The starting design was an antibody Fv directed at the HERC1 protein of an unclassified Symbiodinium, or possibly one domain of it. Every structure and change in binding described here was computed, not measured.

Target: MSMPVWCDKDLTIGARGTYRLNSDGTVVRDSEPSGDEDLHLKDDGTGLEEDPVKTTSIRHEGTWQALEEEGKVSVNFRTTIRTKSDGQTVSEGTNMFETLQWRGDAFED

Starting design, numbered sequentially along each chain: VH: EVQLVESGGGLVKPGGSLKLSCAASGFRVRLRFLSWVRQTPEKRLEWVAMIVPIDDNAYYPDSVKGRFTISRDNAKNTLYLQMSSLRSEDTAMYYCARLNDWNALEYWGQGTLVTVSS VL: DIQMTQSPASQSASLGESVTITCLASQTIGNYLAWYQQKPGKSPQLLIYAASNLQDGVPSRFSGSGSGTKFSFKISSLQAEDFVSYYCQQVFLIPFTFGGGTKLEIK

Computed backbone of the complex, before any changes:
Amino acid sequence: MSMPVWCDKDLTIGARGTYRLNSDGTVVRDSEPSGDEDLHLKDDGTGLEEDPVKTTSIRHEGTWQALEEEGKVSVNFRTTIRTKSDGQTVSEGTNMFETLQWRGDAFED
Amino acid sequence: EVQLVESGGGLVKPGGSLKLSCAASGFRVRLRFLSWVRQTPEKRLEWVAMIVPIDDNAYYPDSVKGRFTISRDNAKNTLYLQMSSLRSEDTAMYYCARLNDWNALEYWGQGTLVTVSS
Amino acid sequence: DIQMTQSPASQSASLGESVTITCLASQTIGNYLAWYQQKPGKSPQLLIYAASNLQDGVPSRFSGSGSGTKFSFKISSLQAEDFVSYYCQQVFLIPFTFGGGTKLEIK
Repeated sequence: MSMPVWCDKDLTIGARGTYRLNSDGTVVRDSEPSGDEDLHLKDDGTGLEEDPVKTTSIRHEGTWQALEEEGKVSVNFRTTIRTKSDGQTVSEGTNMFETLQWRGDAFED
Repeated sequence: EVQLVESGGGLVKPGGSLKLSCAASGFRVRLRFLSWVRQTPEKRLEWVAMIVPIDDNAYYPDSVKGRFTISRDNAKNTLYLQMSSLRSEDTAMYYCARLNDWNALEYWGQGTLVTVSS
Repeated sequence: DIQMTQSPASQSASLGESVTITCLASQTIGNYLAWYQQKPGKSPQLLIYAASNLQDGVPSRFSGSGSGTKFSFKISSLQAEDFVSYYCQQVFLIPFTFGGGTKLEIK
């Protein structure tokens, strides 16, 4: 057996979303929008304004790496893909880093 | 008893180079996210570099990209910041720090002062 | 880049009072928000991570709340040693940006 138990299956980690850690070292996470991603700080700093076209789904794509005997996985999400209520998708480069703790049968939230 | 101890700061002229060291104890530098953070004379904090566990991939803000290089020596358990093409705005106290699982800087060294002046 | 707007820049208060410091992110950062304390002549120290989790060894009079774009940090029952500087930092996306800081002064 050479594959970690978390590979090549869908794993939901609380509100973070559903992860798929592939055996080739890639990872995808699908998340439910909270609504906050459609808010931006006004240019004058006086509050937030709302994007009129809402985000309906969020996908993050990146790579993962096992951290030896610590029972942890480091994740670097490099691409964020948002689907909008009008059906359009927006893809942007990001660098979002996570460390996930394995608890023998699930990742900690 | 995690400890981080920076050294190598000093006075350098604009355009010069300097290499900072951060000696770590109580953990292995290979296994953690580590960052350099600087504090300007105006007390503003600025993140300036991060190195990832294992693979040594490194990340920088645009203000220092191409001029600063973070690296580590796993055998010496030491983190480095190579700085080049230094400018007066690089004058700051430089700290090394270790990230926790939520990317917060859970341990900081005492800092080493870099002054860039003619 | 994500801007962190920290307010107020300075605050006066008396021993035993409570204070609240606010950070506003220019876009969502989830709960990837840290709060630090810095005493004069010392390095910063982590107080709160993940918006609301107390770092080990930090007194319970410190607390944090919020998610997304608006975050609050509260000190209840101010002690003499609390009249120092505080910073927030988003750690959601690089570059990891800090708020401008808040200096807490005794009346």

The Fv surrounded target F97 with heavy-chain F33, M50, V52 and Y59 and light-chain I94, while heavy-chain N103 hydrogen-bonded to its backbone. Light-chain F92 and L93 covered neighbouring target M96. Farther out, heavy-chain D101 formed a salt bridge with target K72, CDR-H1 faced the acidic target stretch E68 to E70, and CDR-L1 rested against target D36, E37 and L41. This design was the first template.

## Variant 1: CDR-L3

Light-chain L93Q and I94T replaced a leucine lying against target T94 and M96 and an isoleucine against target N95 and F97. Predicted affinity was far lower, and no reliable pose emerged. Making two adjacent residues polar may have left this largely hydrophobic patch poorly covered.

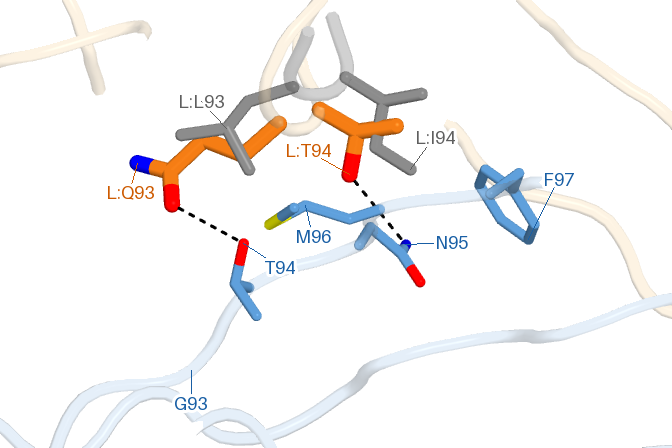
Light-chain L93Q and I94T beside target T94 to F97, with old side chains gray, new ones orange and target residues blue. These views use one predicted model apiece and draw its polar contacts as dashes; the text goes by what most predictions agree on, which may be fewer bonds.

## Variant 2: CDR-H1 and H3

Heavy-chain R28Q altered a residue without lasting target contact, and heavy-chain N103V removed the amide bonded to the target F97 backbone. The pair was predicted to weaken binding. Valine still touched F97, but its side chain cannot hydrogen-bond, a loss that probably outweighed contacts gained elsewhere.

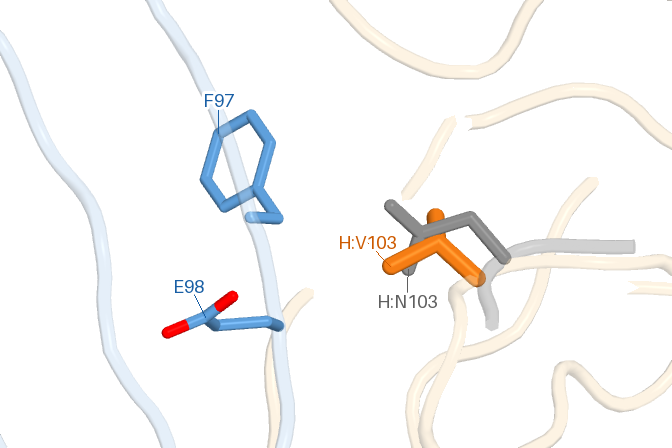
Heavy-chain N103V beside target F97 and E98.

## Variant 3: CDR-H3, L1 and L3

Heavy-chain D101G removed the partner of target K72. It came with light-chain T28K, beside target D36 and E37, and light-chain L93R, over target T94 and M96. The variant was predicted to bind far worse and could not be placed confidently. Although lysine suits acidic neighbours, losing a salt bridge and putting charge against methionine may have mattered more.

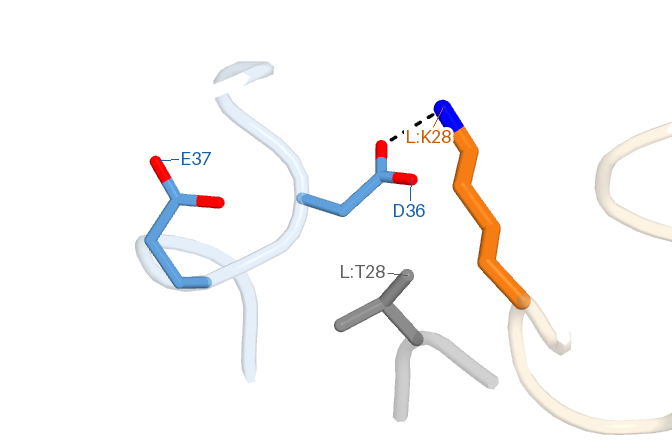
Light-chain T28K beside target D36 and E37.

## Variant 4: CDR-H1, H2 and L3

Heavy-chain L31N changed a leucine against target E68 and E70, while heavy-chain Y59F deleted the hydroxyl bonded to target N76 and R78. Light-chain F92Y added a hydroxyl to the ring on target M96. Together they were predicted to boost binding, and the variant became the template.

Heavy-chain N31 hydrogen-bonded to target E69, both rings kept their hydrophobic contacts, and light-chain I94 gained a backbone hydrogen bond with target N95. An amide plausibly suited the acidic stretch better than leucine, though no mutation was tested alone.

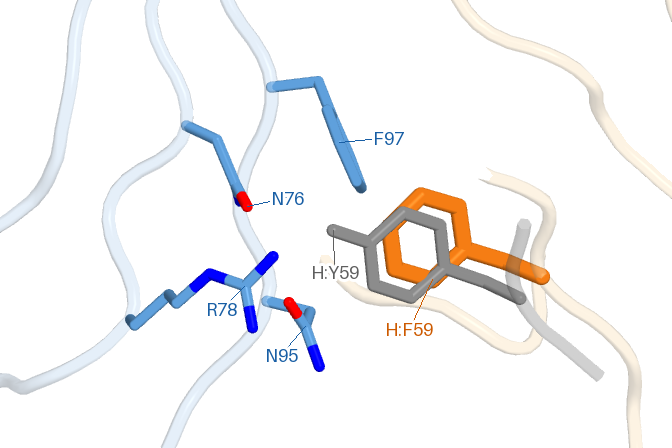
Heavy-chain Y59F among target N76, R78, N95 and F97.

## Variant 5: CDR-H2 and L3

Heavy-chain D55Y replaced a residue hydrogen-bonded to target Q65, while heavy-chain F59V and light-chain I94L reshaped two side chains touching target F97. Predicted affinity fell sharply, with no dependable pose. Losing the aspartate's bond while altering two walls of the F97 pocket may explain the fall.

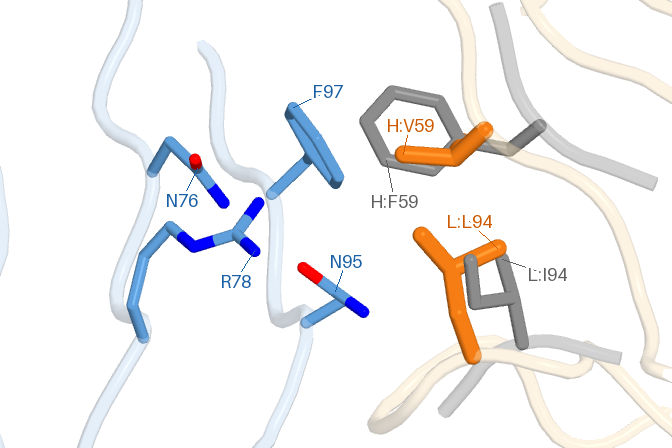
Light-chain I94L and heavy-chain F59V near target N76, R78, N95 and F97.

## Variant 6: CDR-H2, L1 and L3

Heavy-chain I54N changed a contact with target Q65 and L67, and light-chain Y92N one with target M96. Light-chain Y32F altered a ring that only grazed target R16, F97 and E98. The set was predicted to diminish binding greatly. The pose was uncertain, but two amides may have been poor substitutes against nonpolar side chains.

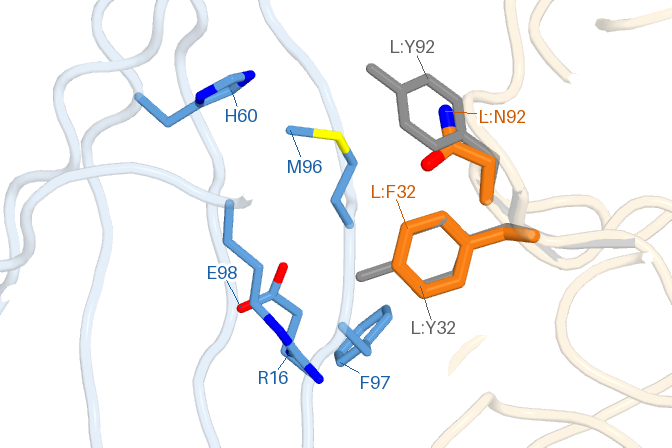
Light-chain Y92N and Y32F, laid onto the template's pose, near target R16, M96, F97 and E98.

## Variant 7: CDR-L3

Light-chain L93F and I94T revisited the pair covering target T94 to F97. Predicted affinity was higher, and both mutations were carried forward.

Both positions kept their partners, including the backbone bond with target N95, and heavy-chain V52 regained contact with target F97. Since variant 1 also contained I94T, the contrast points to light-chain position 93, although the templates differed. An aromatic ring probably covered target M96 much better than glutamine could.

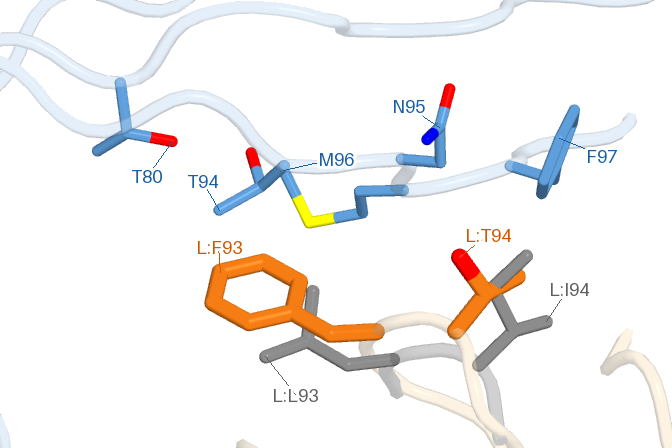
Light-chain L93F and I94T against target T94, N95, M96 and F97.

## Variant 8: CDR-H2 and L3

Heavy-chain N57E placed an acid where asparagine had just reached target R78. Light-chain Y92T shrank a contact with target M96, and light-chain F96Y extended a ring at the fringe of target F97. This combination was predicted to strengthen binding and became the template.

Heavy-chain E57 formed a salt bridge with target R78, while both light-chain positions kept similar contacts. The new charge pair is the likeliest contributor, though it was not isolated.

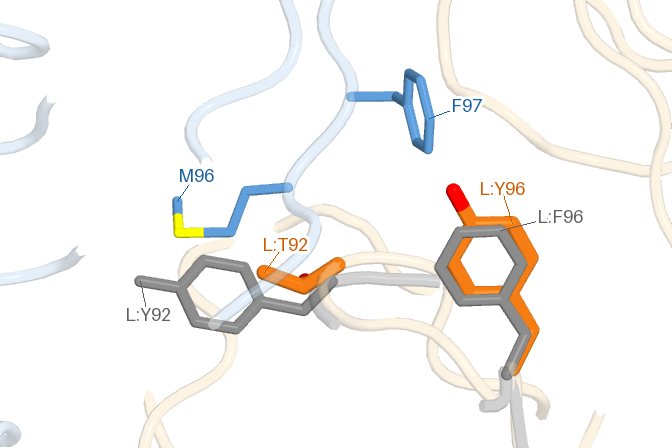
Light-chain Y92T and F96Y beside target M96 and F97.

## Variant 9: CDR-L3

Light-chain T92F and T94Y put rings in place of threonines touching target M96 and target N95 and F97, respectively. The variant was predicted to bind worse. Phenylalanine still met M96, but tyrosine lost both the backbone bond with N95 and the F97 contact, suggesting that it was too bulky there.

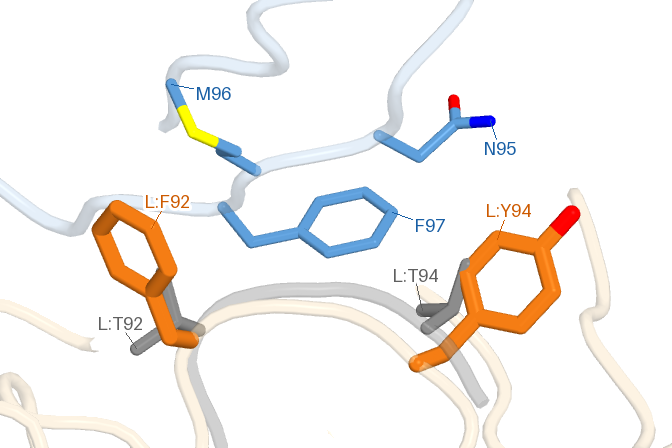
Light-chain T94Y and T92F beside target N95, M96 and F97.

## Variant 10: CDR-H1, H2 and L3

Heavy-chain F33L and F59L replaced two rings pressed against target F97, and light-chain Y96R a third that skimmed it. Predicted affinity was much lower. Both leucines still reached F97, but light-chain T94 no longer lay against it or target N95. The pocket probably fitted less snugly with smaller walls and a charge at its edge.

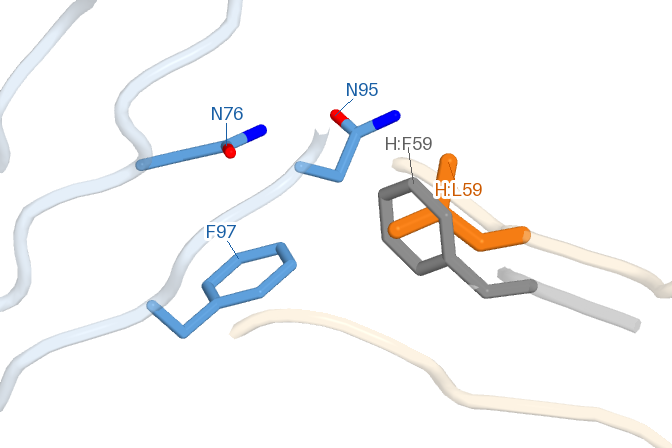
Heavy-chain F59L near target N76, N95 and F97.

## Variant 11: The heavy-chain loops

Heavy-chain R30G, P53S and D101G changed, respectively, a residue by then without stable contact, a proline touching target Q65 and L67, and the aspartate against target K72 and T99. They were predicted to weaken binding severely. Serine held no contact, the K72 salt bridge vanished, and heavy-chain N31 let go of target E69 and E70. Adding two glycines and removing a proline may also have loosened the loops.

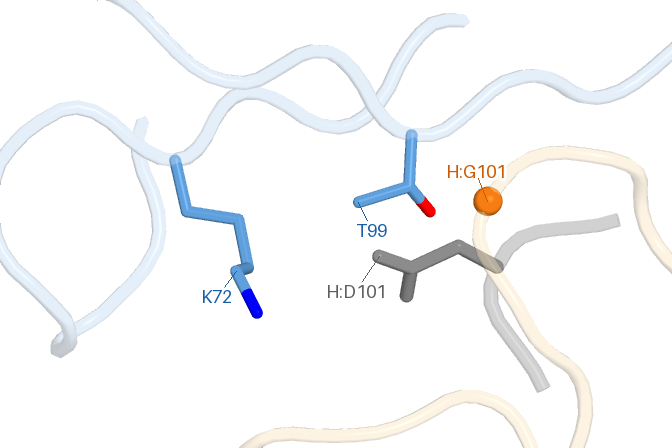
Heavy-chain D101G beside target K72 and T99.

## Variant 12: CDR-H1, H2 and L3

Heavy-chain F33V and I54L and light-chain T92S altered contacts with target F97, Q65 and M96, respectively. Predicted affinity was lower. Leucine additionally reached target L67, but serine only brushed M96. Valine stayed on F97 while heavy-chain M50 and F59 lost it, so gains at the rim apparently did not repay a looser centre.

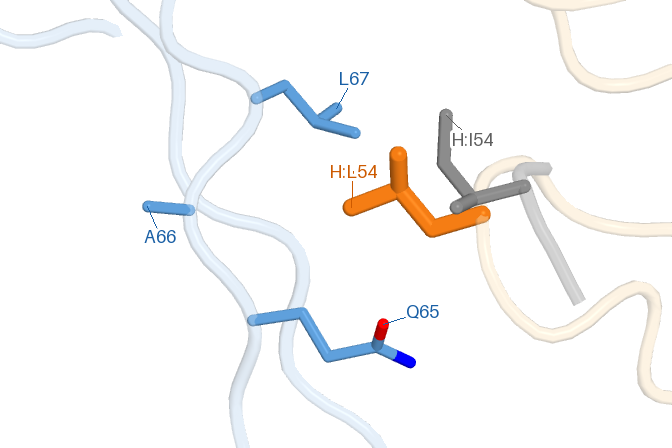
Heavy-chain I54L beside target Q65, A66 and L67.

## Variant 13: CDR-H1 and H3

Heavy-chain R32K changed the salt-bridge partner of target E70, and heavy-chain N103I the amide bonded to the target F97 backbone. The variant was predicted to bind much worse and had no trustworthy pose. As in variant 2, replacing that amide with a hydrocarbon was a plausible cause, though the lysine may have contributed.

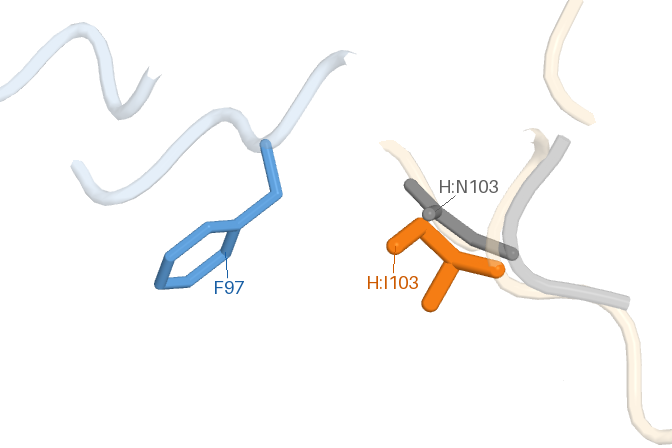
Heavy-chain N103I, laid onto the template's pose, beside target F97.

## Variant 14: CDR-H2 and L1

Heavy-chain F59Y restored a hydroxyl to the ring on target N95 and F97, while light-chain Y32F removed one from a ring lightly touching target R16, F97 and E98. The exchange was predicted to diminish binding greatly. Both rings kept their contacts, and light-chain T94 merely lost its packing against target N95, so the contacts did not explain so large a drop.

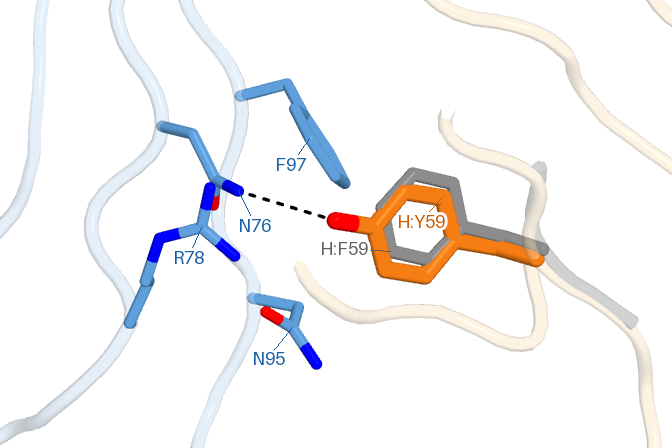
Heavy-chain F59Y among target N76, R78, N95 and F97.

## Variant 15: CDR-H2, H3 and L3

Heavy-chain P53A and D101T changed the proline at target Q65 and L67 and the aspartate paired with target K72. Light-chain F93L restored leucine over target T94 and M96. Predicted affinity was far lower. All three kept some contact, but the Q65 hydrogen bond and K72 salt bridge disappeared, and heavy-chain N31 again lost its partners. The resemblance to variant 11 implicates the heavy-chain pair.

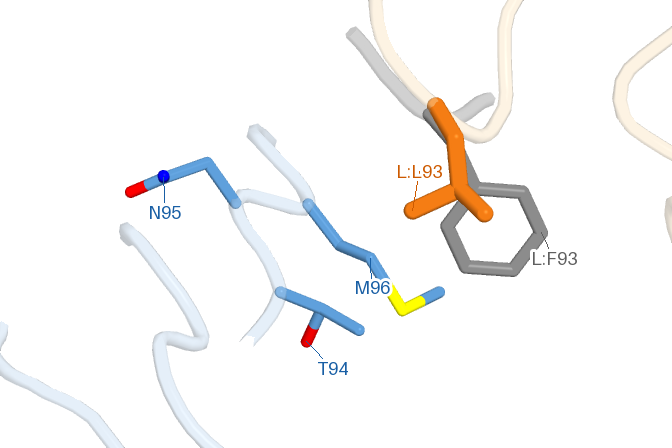
Light-chain F93L beside target T94, N95 and M96.

## The resulting design

The best design overall was variant 8: VH: EVQLVESGGGLVKPGGSLKLSCAASGFRVRNRFLSWVRQTPEKRLEWVAMIVPIDDEAFYPDSVKGRFTISRDNAKNTLYLQMSSLRSEDTAMYYCARLNDWNALEYWGQGTLVTVSS VL: DIQMTQSPASQSASLGESVTITCLASQTIGNYLAWYQQKPGKSPQLLIYAASNLQDGVPSRFSGSGSGTKFSFKISSLQAEDFVSYYCQQVTFTPYTFGGGTKLEIK

It carried heavy-chain L31N, N57E and Y59F and light-chain F92T, L93F, I94T and F96Y. Its predicted affinity was far higher than that of the start, and its interface was modelled confidently.

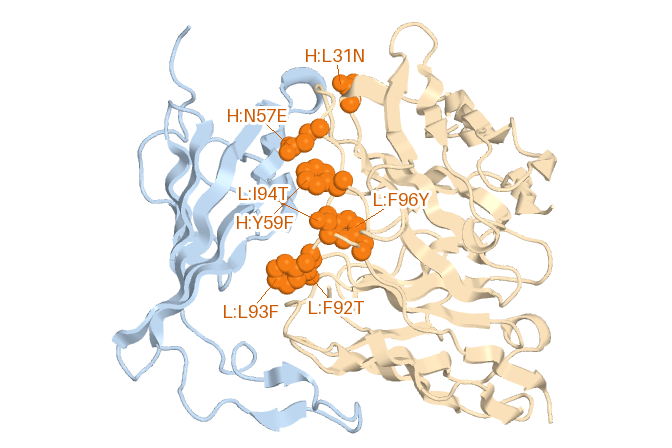
The final complex, with the target pale blue, the binder pale orange and side chains differing from the start as orange spheres.

Because mutations came in groups, the preferences of single positions remain inferences. Above all, the predictions favored a close enclosure of target F97: phenylalanines at heavy-chain 33 and 59, hydrophobic support from heavy-chain M50 and V52, and heavy-chain N103 bonding to the target backbone. Along target T94 to M96, they favored a large hydrophobic residue at light-chain 93 and a compact, branched one at 94, with threonine sufficient at 92.

Around that centre, they favored polar and charge complementarity: heavy-chain D101 against target K72, heavy-chain E57 against target R78, and heavy-chain N31 and R32 facing target E69 and E70. Heavy-chain P53 and light-chain Y32 appeared worth keeping. They disfavored shrinking the rings around target F97, removing the acid at heavy-chain 101, making heavy-chain 103 hydrophobic, and placing a polar or charged residue at light-chain 93 or a bulky ring at light-chain 94.